Interviewer: The target is an N-acetyltransferase domain-containing protein from Enterobacterales.

Target sequence: MTDNDGDSPMDERISFHALRMEDDENVRYFNEVYDDAFPDYEQRTREGRGTILRAAPTFRAWVLSYQGRNAGILGGWQVGEWFYIEHFAVDNALRGQGIGKLAMDEINTRFAQVILEIDPPQDTVSRNRLAFYQGRGYVTNGVNHAHPSYKPAYQPHVLEVLSFPRRLTAAEYDAFNQQLQQVVMAEQGL

Starting binder sequence: MTKEEAKKVVKEVLIKDAGFKDPDKIEVVNVSGFTPKSKWGFAFVNYGDKKLVVQLIKKEDFDPKKYKQPFFYRGDYVFLVAKKLIKIQ

In silico complex, binder last:
């Protein structure tokens, strides 16, 4: 081994590179993947994304890297002891290679407790997504939950709340939902 | 207003203001996110075999210019009715 020369094979891990406002290339990449990956009704404006990155103390964002190339994005919010995933996407050019699984495994290692939302499982795609998260230790919470719209043209979305590694208590859900309303969905970030 | 009071008011808004014709089809299942510190909450409503959501916003936090859904004022709250809500099956 060794050293034989130098270059090691590319590693199978996902690297997380914190998104900083001054890193123009990474901000451009983040926005391009974001614009491509999410339907318009789930999107903040580009101005809103800039505002939260610059000024929202609990917002965290990363460019994900796999084998030396950009592979996706993650954006979310620290809500007490829970990390809330708002936006997570693998770069479209790299889909079908298991990168989403690797990224989620790394997320579950980095964050002790995670909250996310999925479409209610009512068709094959949404049921498969639920099964994917359940296989990684996520659980449903049995709450009636809606996410407010990001833009005036759209209506609230009914979503299932999942959490890792355990269910939220009623108090934890209420605290999450309060922060969703007051911080995550604050007008200046939309 | 309590969650139980909110359920009653939501039903009244749907009948009297939003023009829902079949009161016996209206079931307000739950009111979620409605705490003293919240800016808004959501009422989850069955209307026969269809589902809709009514958002309850504190009047002091409501800007009518930012919403295109039908809305109605009652007491200290505004009720936004999302009649075109996505089917959830």
């Amino acid at each position: 081994m060794t050293d034989n020369d130098g270059d090691s094979p590319m590693d199978e891990r996902i690297s997380f590179h914190a998104l900083r406002m001054e890193d123009d290339e990474n901000v451009r990449y983040f926005n391009e993947v974001y614009d491509d990956a999410f339907p318009d009704y789930e999107q903040r404006t580009r101005e809103g994304r800039g505002t939260i990155l610059r000024a929202a103390p609990t917002f965290r964002a990363w460019v994900l890297s796999y084998q030396g190339r950009n592979a996706g994005i993650l954006g979310g919010w620290q809500v007490g002891e829970w990390f809330y995933i708002e936006h997570f996407a693998v770069d479209n050019a790299l889909r079908g290679q298991g990168i989403g699984k690797l990224a989620m495994d790394e997320i579950n290692t980095r964050f002790a407790q995670v909250i996310l939302e999925i479409d209610p499982p009512q068709d094959t795609v949404s049921r498969n997504r639920l099964a994917f998260y359940q296989g990684r230790g996520y659980v449903t919470n049995g709450v009636n939950h809606a996410h407010p719209s990001y833009k005036p043209a759209y209506q609230p979305h009914v979503l299932e709340v999942l959490s890792f590694p355990r269910r939220l208590t009623a108090a934890e859900y209420d605290a999450f939902n309060q922060q969703l309303q007051q911080v995550v969905m604050a007008e200046q970030g939309l | 207003m309590t969650k139980e009071e909110a359920k009653k008011v939501v039903k009244e808004v749907l009948i009297k203001d939003a023009g829902f014709k079949d009161p016996d089809k209206i079931e307000v299942v739950n009111v979620s996110g409605f705490t003293p510190k919240s800016k808004w909450g959501f009422a989850f409503v069955n209307y026969g075999d269809k589902k809709l959501v009514v958002q309850l916003i504190k009047k002091e936090d409501f800007d009518p210019k930012k919403y295109k859904q039908p809305f109605f004022y009652r007491g200290d709250y505004v009720f936004l009715v999302a009649k075109k809500l996505i089917k959830i099956q």

Designer: All structures and outcomes here are computed, and none is confirmed by experiment.

Interviewer: Is binding diminished with isoleucine in place of the binder's Asn30, arginine in place of Lys68 and glutamine in place of Leu85?

Designer: Yes, it is predicted to be diminished, and the variant cannot be placed reliably. The original residues only graze the target, so their contacts don't explain why.

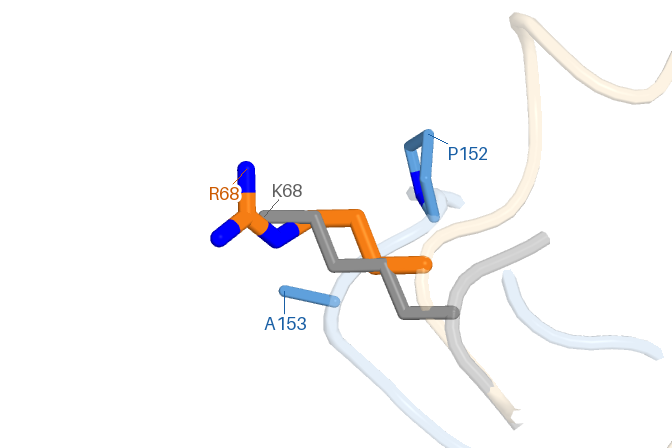
Arginine in place of Lys68 near target Pro152 and Ala153, with old side chains gray, new ones orange and target residues blue. Only one of the repeated predictions is pictured each time, with dashes for its possible hydrogen bonds; the discussion ignores those that don't recur across predictions.

Interviewer: Say what alanine in place of Val29, tyrosine in place of Phe42 and serine in place of Phe44 do to the interaction.

Designer: They loosen the modelled interaction, leaving its geometry uncertain. Val29 is marginal, but Phe42 covers target Ala146, Pro148 and Pro156, and Phe44 lies along target Asn144, His145 and Ala146. Serine's small side chain probably leaves that stretch exposed, though no mutation is isolated.

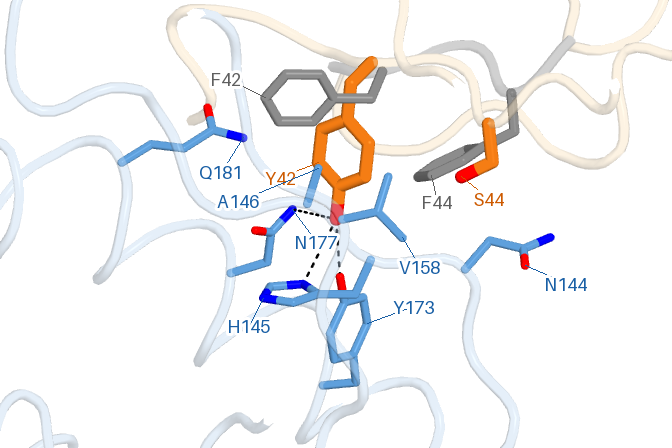
Tyrosine in place of Phe42 and serine in place of Phe44, with target Asn144, His145 and Ala146.

Interviewer: Tell me if asparagine in place of both Lys66 and Lys84 compromises binding.

Designer: No, predicted binding is intact, and the start remains the running best. Position 66 trades a salt bridge to target Glu187 for a hydrogen bond, and position 84 loses a faint contact with target Gln155. Neither charge seems essential.

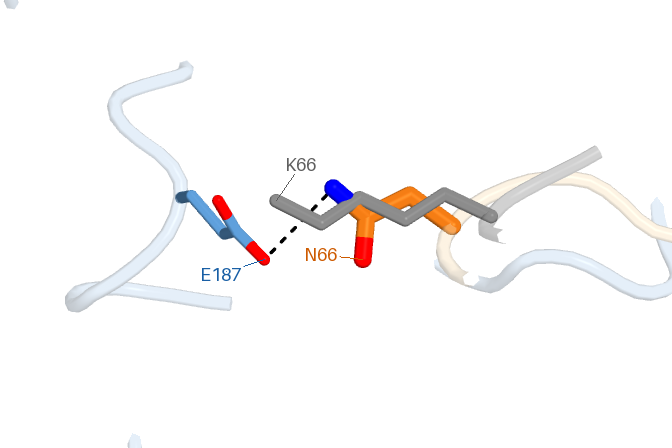
Asparagine in place of Lys66, beside target Glu187.

Interviewer: How do leucine in place of Phe42 and asparagine in place of Ala82 alter recognition?

Designer: Predicted recognition worsens, with no dependable placement. Leucine may cover the target's prolines less well than a flat ring, but the mutation at Ala82, which brushes target Gln155, could also matter.

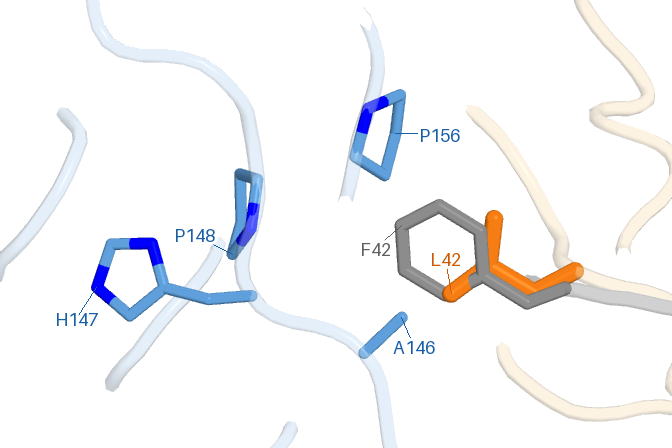
Leucine in place of Phe42, with target Ala146, His147, Pro148 and Pro156.

Interviewer: How would you characterise the bound state with threonine in place of Ser32, tyrosine in place of Lys66 and leucine in place of Ala82?

Designer: It is computed to be destabilised and poorly defined. Ser32 hydrogen-bonds to target Tyr173 and the backbone of target Asn144. Threonine's extra methyl might crowd that spot, though the other mutations add bulk too.

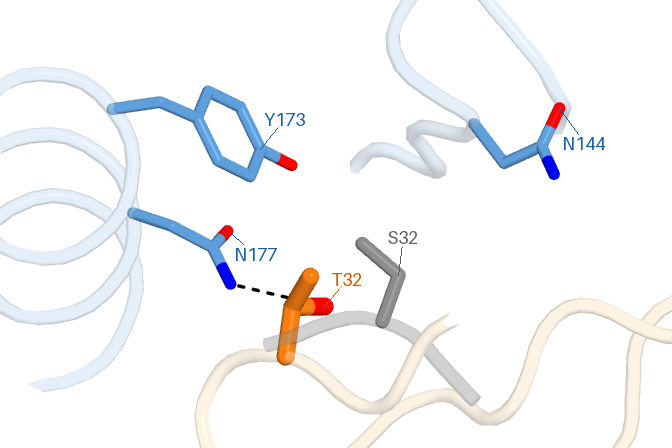
Threonine in place of Ser32, with target Asn144, Tyr173 and Asn177.

Interviewer: Is binding diminished with asparagine in place of Lys37 and threonine in place of Gln89?

Designer: No, it is predicted to be undiminished, and the running best stays. Position 37 stops leaning on target Gln178 but keeps its hydrogen bond to target Gln182, which uses the binder's backbone. Position 89 gives up only glancing contacts.

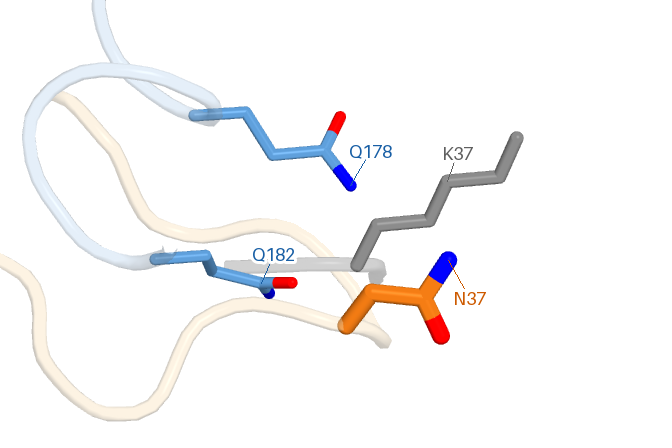
Asparagine in place of Lys37, with target Gln178 and Gln182.

Interviewer: Say what phenylalanine in place of Trp40 does to the interaction.

Designer: It tightens the predicted interaction, giving a new running best. The smaller ring still rests against target Pro148 and Gln181, and the backbone hydrogen bond to Gln181 survives. Binder Lys68 now meets target Ala153, so a subtle repositioning may be responsible.

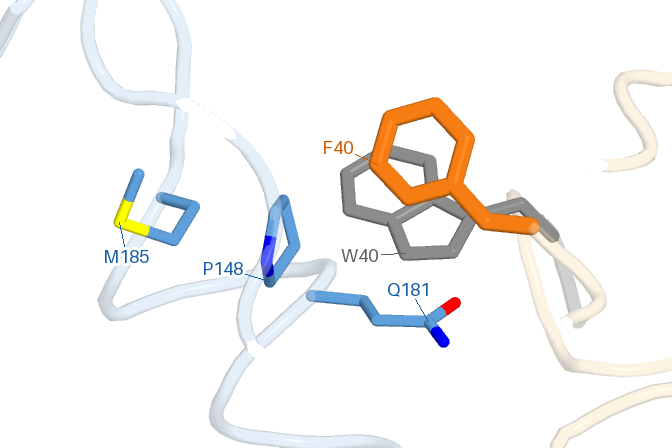
Phenylalanine in place of Trp40, with target Pro148, Gln181 and Met185.

Interviewer: Tell me if serine in place of Ala82 compromises binding.

Designer: No, modelled binding is about the same, so the mutation isn't kept. The hydroxyl hydrogen-bonds to target Gln155, perhaps merely replacing a bond to water.

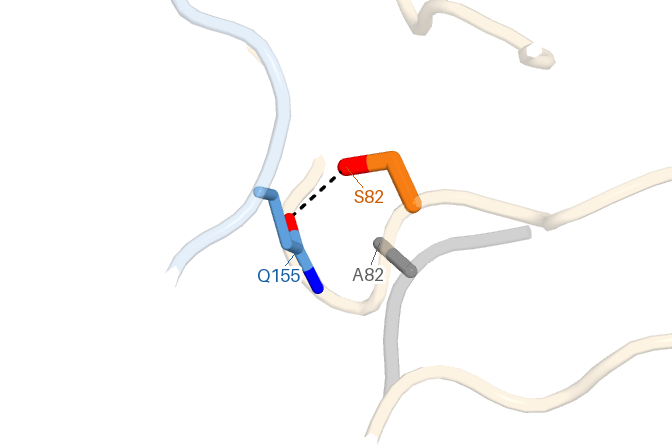
Serine in place of Ala82, beside target Gln155.

Interviewer: How do serine in place of Asn30, tyrosine in place of Phe40 and arginine in place of Tyr67 alter recognition?

Designer: Predicted recognition improves, and all three enter the running best. Ser30 eases away from target Asn144. Tyr40 loses the backbone bond to target Gln181 but reaches Leu190, the target's last residue. Where Tyr67 skimmed target Pro152, arginine lies against Leu190 and hydrogen-bonds to the backbone there and at Gly189. Binder Lys39 and Gln55 also engage this tail, which plausibly outweighs losing the salt bridge from binder Lys66.

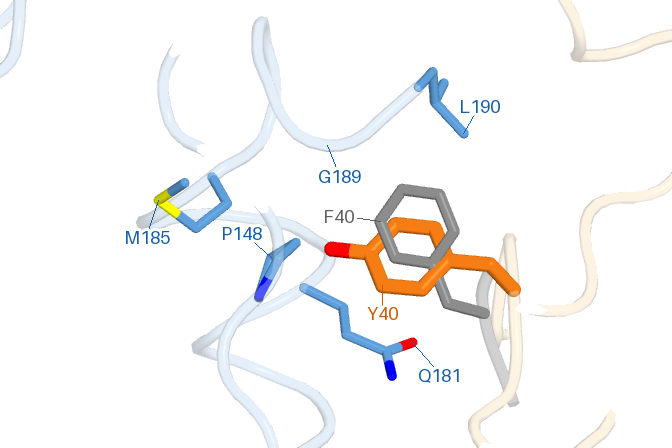
Tyrosine in place of Phe40, with target Pro148, Gln181, Met185, Gly189 and Leu190.

Interviewer: How would you characterise the bound state with asparagine in place of Asp63 and serine in place of Ala82?

Designer: It is stabilised in the prediction, and both carry forward. The contacts explain little: position 63 has no steady partner before or after, and Ser82 only brushes target Gln155 and Pro156. Binder Val53 gains contact with target Ala146, while binder Arg67 loses some hold on the tail.

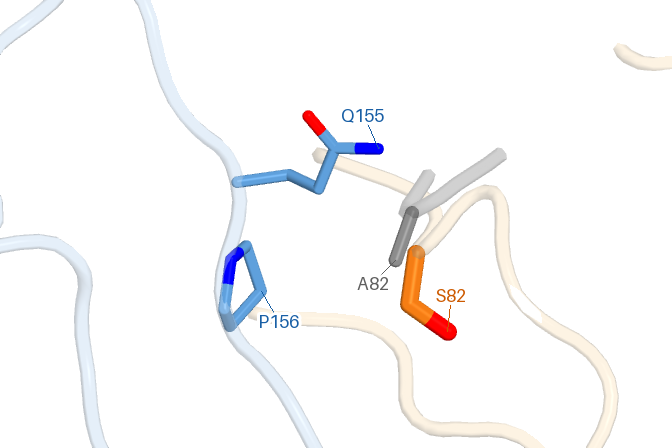
Serine in place of Ala82, with target Gln155 and Pro156.

Interviewer: Is binding diminished with leucine in place of Val53?

Designer: Yes, it is expected to be diminished. Valine, on a binder strand, nestles against target Ala146, Pro156, His157 and Val158. Leucine loses the last two, and binder Ile86 parts from target Gln122. The longer side chain probably props the surfaces apart.

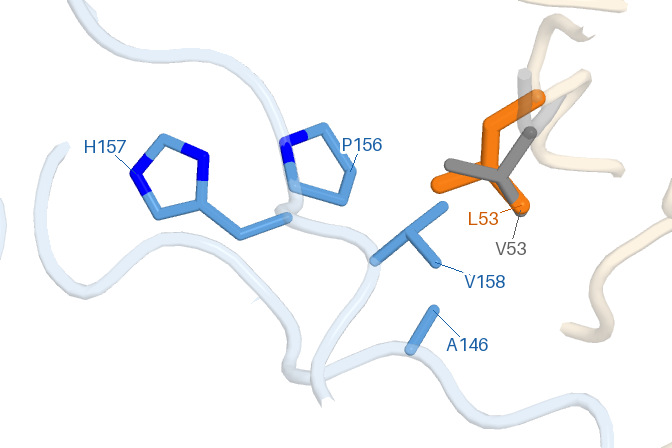
Leucine in place of Val53, with target Ala146, Pro156, His157 and Val158.

Interviewer: Say what asparagine in place of Phe44 and leucine in place of Arg67 do to the interaction.

Designer: They loosen the predicted interaction greatly, and no trustworthy arrangement emerges. Arg67 touches the target only lightly in the running best, so I suspect the missing ring over target Asn144 to Ala146, although this pairing cannot prove it.

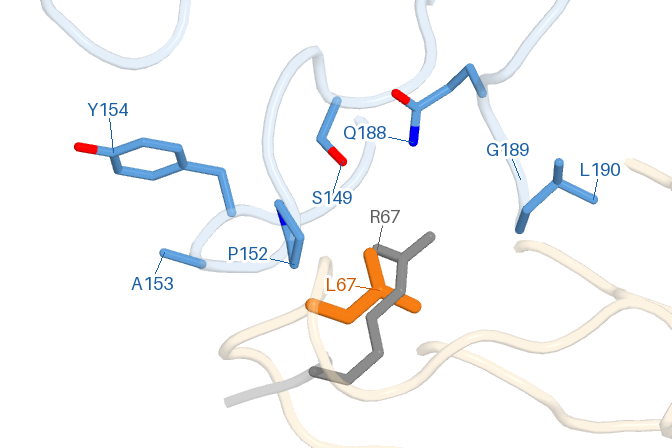
Leucine in place of Arg67, overlaid on the earlier design's pose, with target Pro152, Tyr154, Gly189 and Leu190.

Interviewer: Tell me if tryptophan in place of Tyr40 and tyrosine in place of Phe72 compromise binding.

Designer: They don't; they strengthen predicted binding and join the running best. Tryptophan keeps target Pro148 and Gln181, exchanges Gly189 for Met185 and Leu190, and restores the backbone bond to Gln181. Position 72 makes no lasting target contact either way. Phenylalanine beat tryptophan earlier, so the larger ring may pay off only with the target's tail alongside, or Tyr72 may help indirectly.

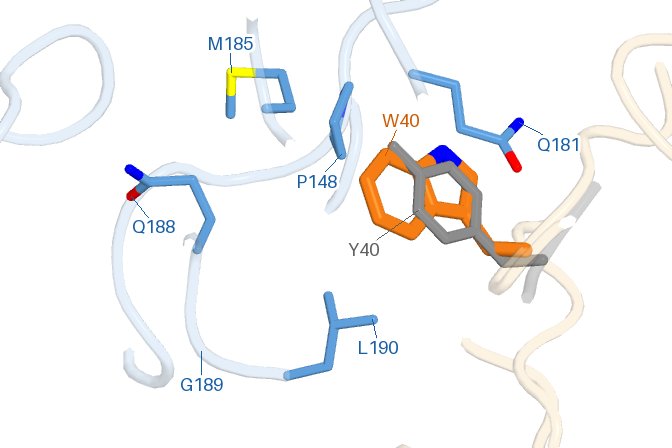
Tryptophan in place of Tyr40, with target Pro148, Gln181, Met185 and Leu190.

Interviewer: How do tyrosine in place of Phe44 and lysine in place of Asp61 alter recognition?

Designer: Modelled recognition improves, and both are kept. Tyrosine preserves the ring's contacts along target Asn144 to Ala146 and adds a hydrogen bond to the Ala146 backbone. That is the likelier cause, since position 61 just grazes target Leu190 throughout, though reversing its charge could contribute.

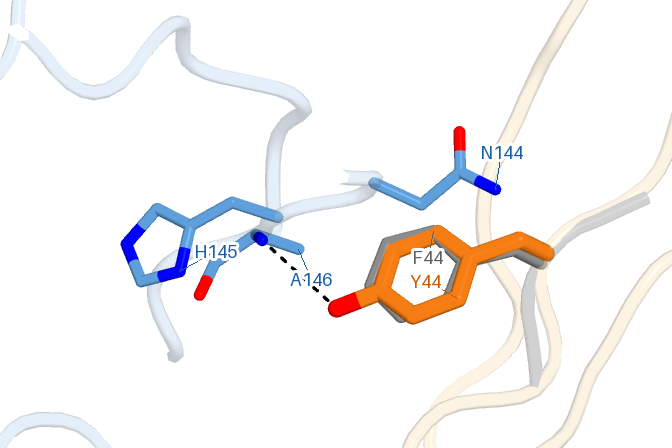
Tyrosine in place of Phe44, with target Asn144, His145 and Ala146.

Interviewer: How would you characterise the bound state with glutamine in place of Ile57 and isoleucine in place of Asn63?

Designer: It is predicted to be severely destabilised, with no reliable docking. Ile57 offers target Leu190 a hydrophobic surface, and Asn63 by now shares a backbone hydrogen bond with that residue. Polar glutamine may spoil the first contact, or branched isoleucine may reshape the binder loop making the second.

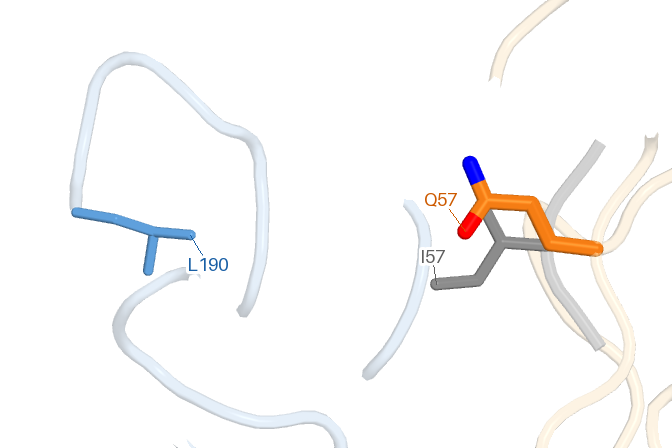
Glutamine in place of Ile57, beside target Leu190.

Interviewer: Is binding diminished with arginine in place of Lys51 and tryptophan in place of Leu80?

Designer: Yes, predicted binding falls sharply, and the binder's position becomes uncertain. Lys51 forms a salt bridge with target Glu160, and Leu80 sits against target Pro156. Arginine keeps the charge, so crowding by tryptophan seems likelier, but their effects aren't separated.

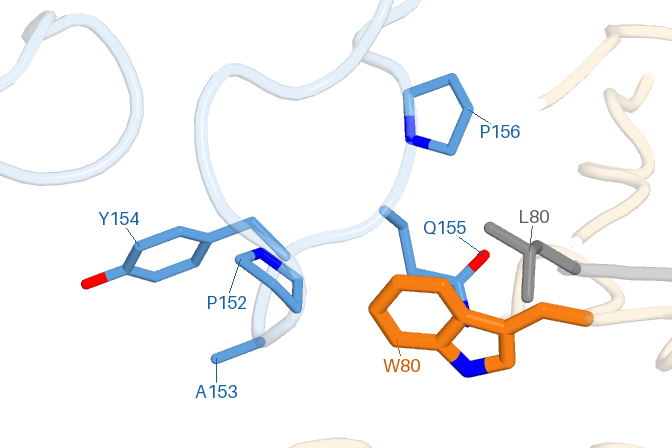
Tryptophan in place of Leu80, with target residues Pro152 to Pro156.

Interviewer: Which design is best overall?

Designer: The variant that introduces Tyr44 and Lys61, which also carries Ser30, Asn63, Arg67, Tyr72 and Ser82, with Trp40 restored. It is predicted to bind far better than the start, through a confidently modelled interface.

Its sequence: MTKEEAKKVVKEVLIKDAGFKDPDKIEVVSVSGFTPKSKWGFAYVNYGDKKLVVQLIKKEKFNPKKRKQPFYYRGDYVFLVSKKLIKIQ

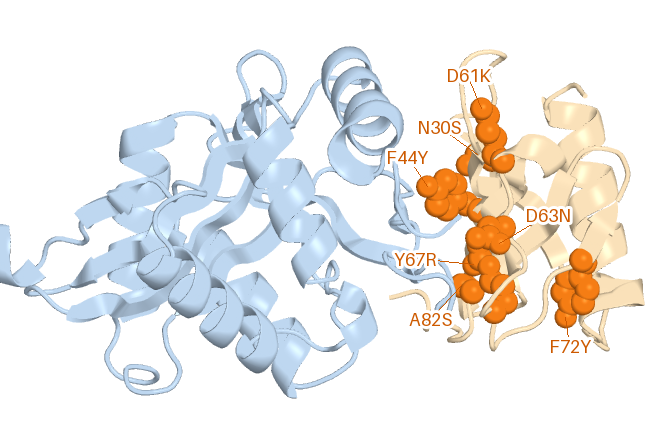
The final complex, with the target pale blue, the binder pale orange and side chains differing from the start as orange spheres.

Interviewer: What does this target want from a binder?

Designer: The predictions favor an aromatic row on one binder strand: Trp40 against target Pro148, Gln181 and Met185, Phe42 over Ala146 to Pro148, and Tyr44 along Asn144 to Ala146, where it also hydrogen-bonds. Alongside, they favor compact Val53 and aliphatic Leu80 at target Pro156, and positive Lys51 opposite target Glu160. The target's tail is best met by hydrophobic contact from Trp40 and Ile57 and hydrogen bonds from Lys39, Asn63 and Arg67.

They disfavor leucine at binder position 53. Less certainly, because these mutations come in combinations, they argue against losing the rings at 42 and 44, a polar residue at 57, isoleucine at 63 and extra bulk at 80.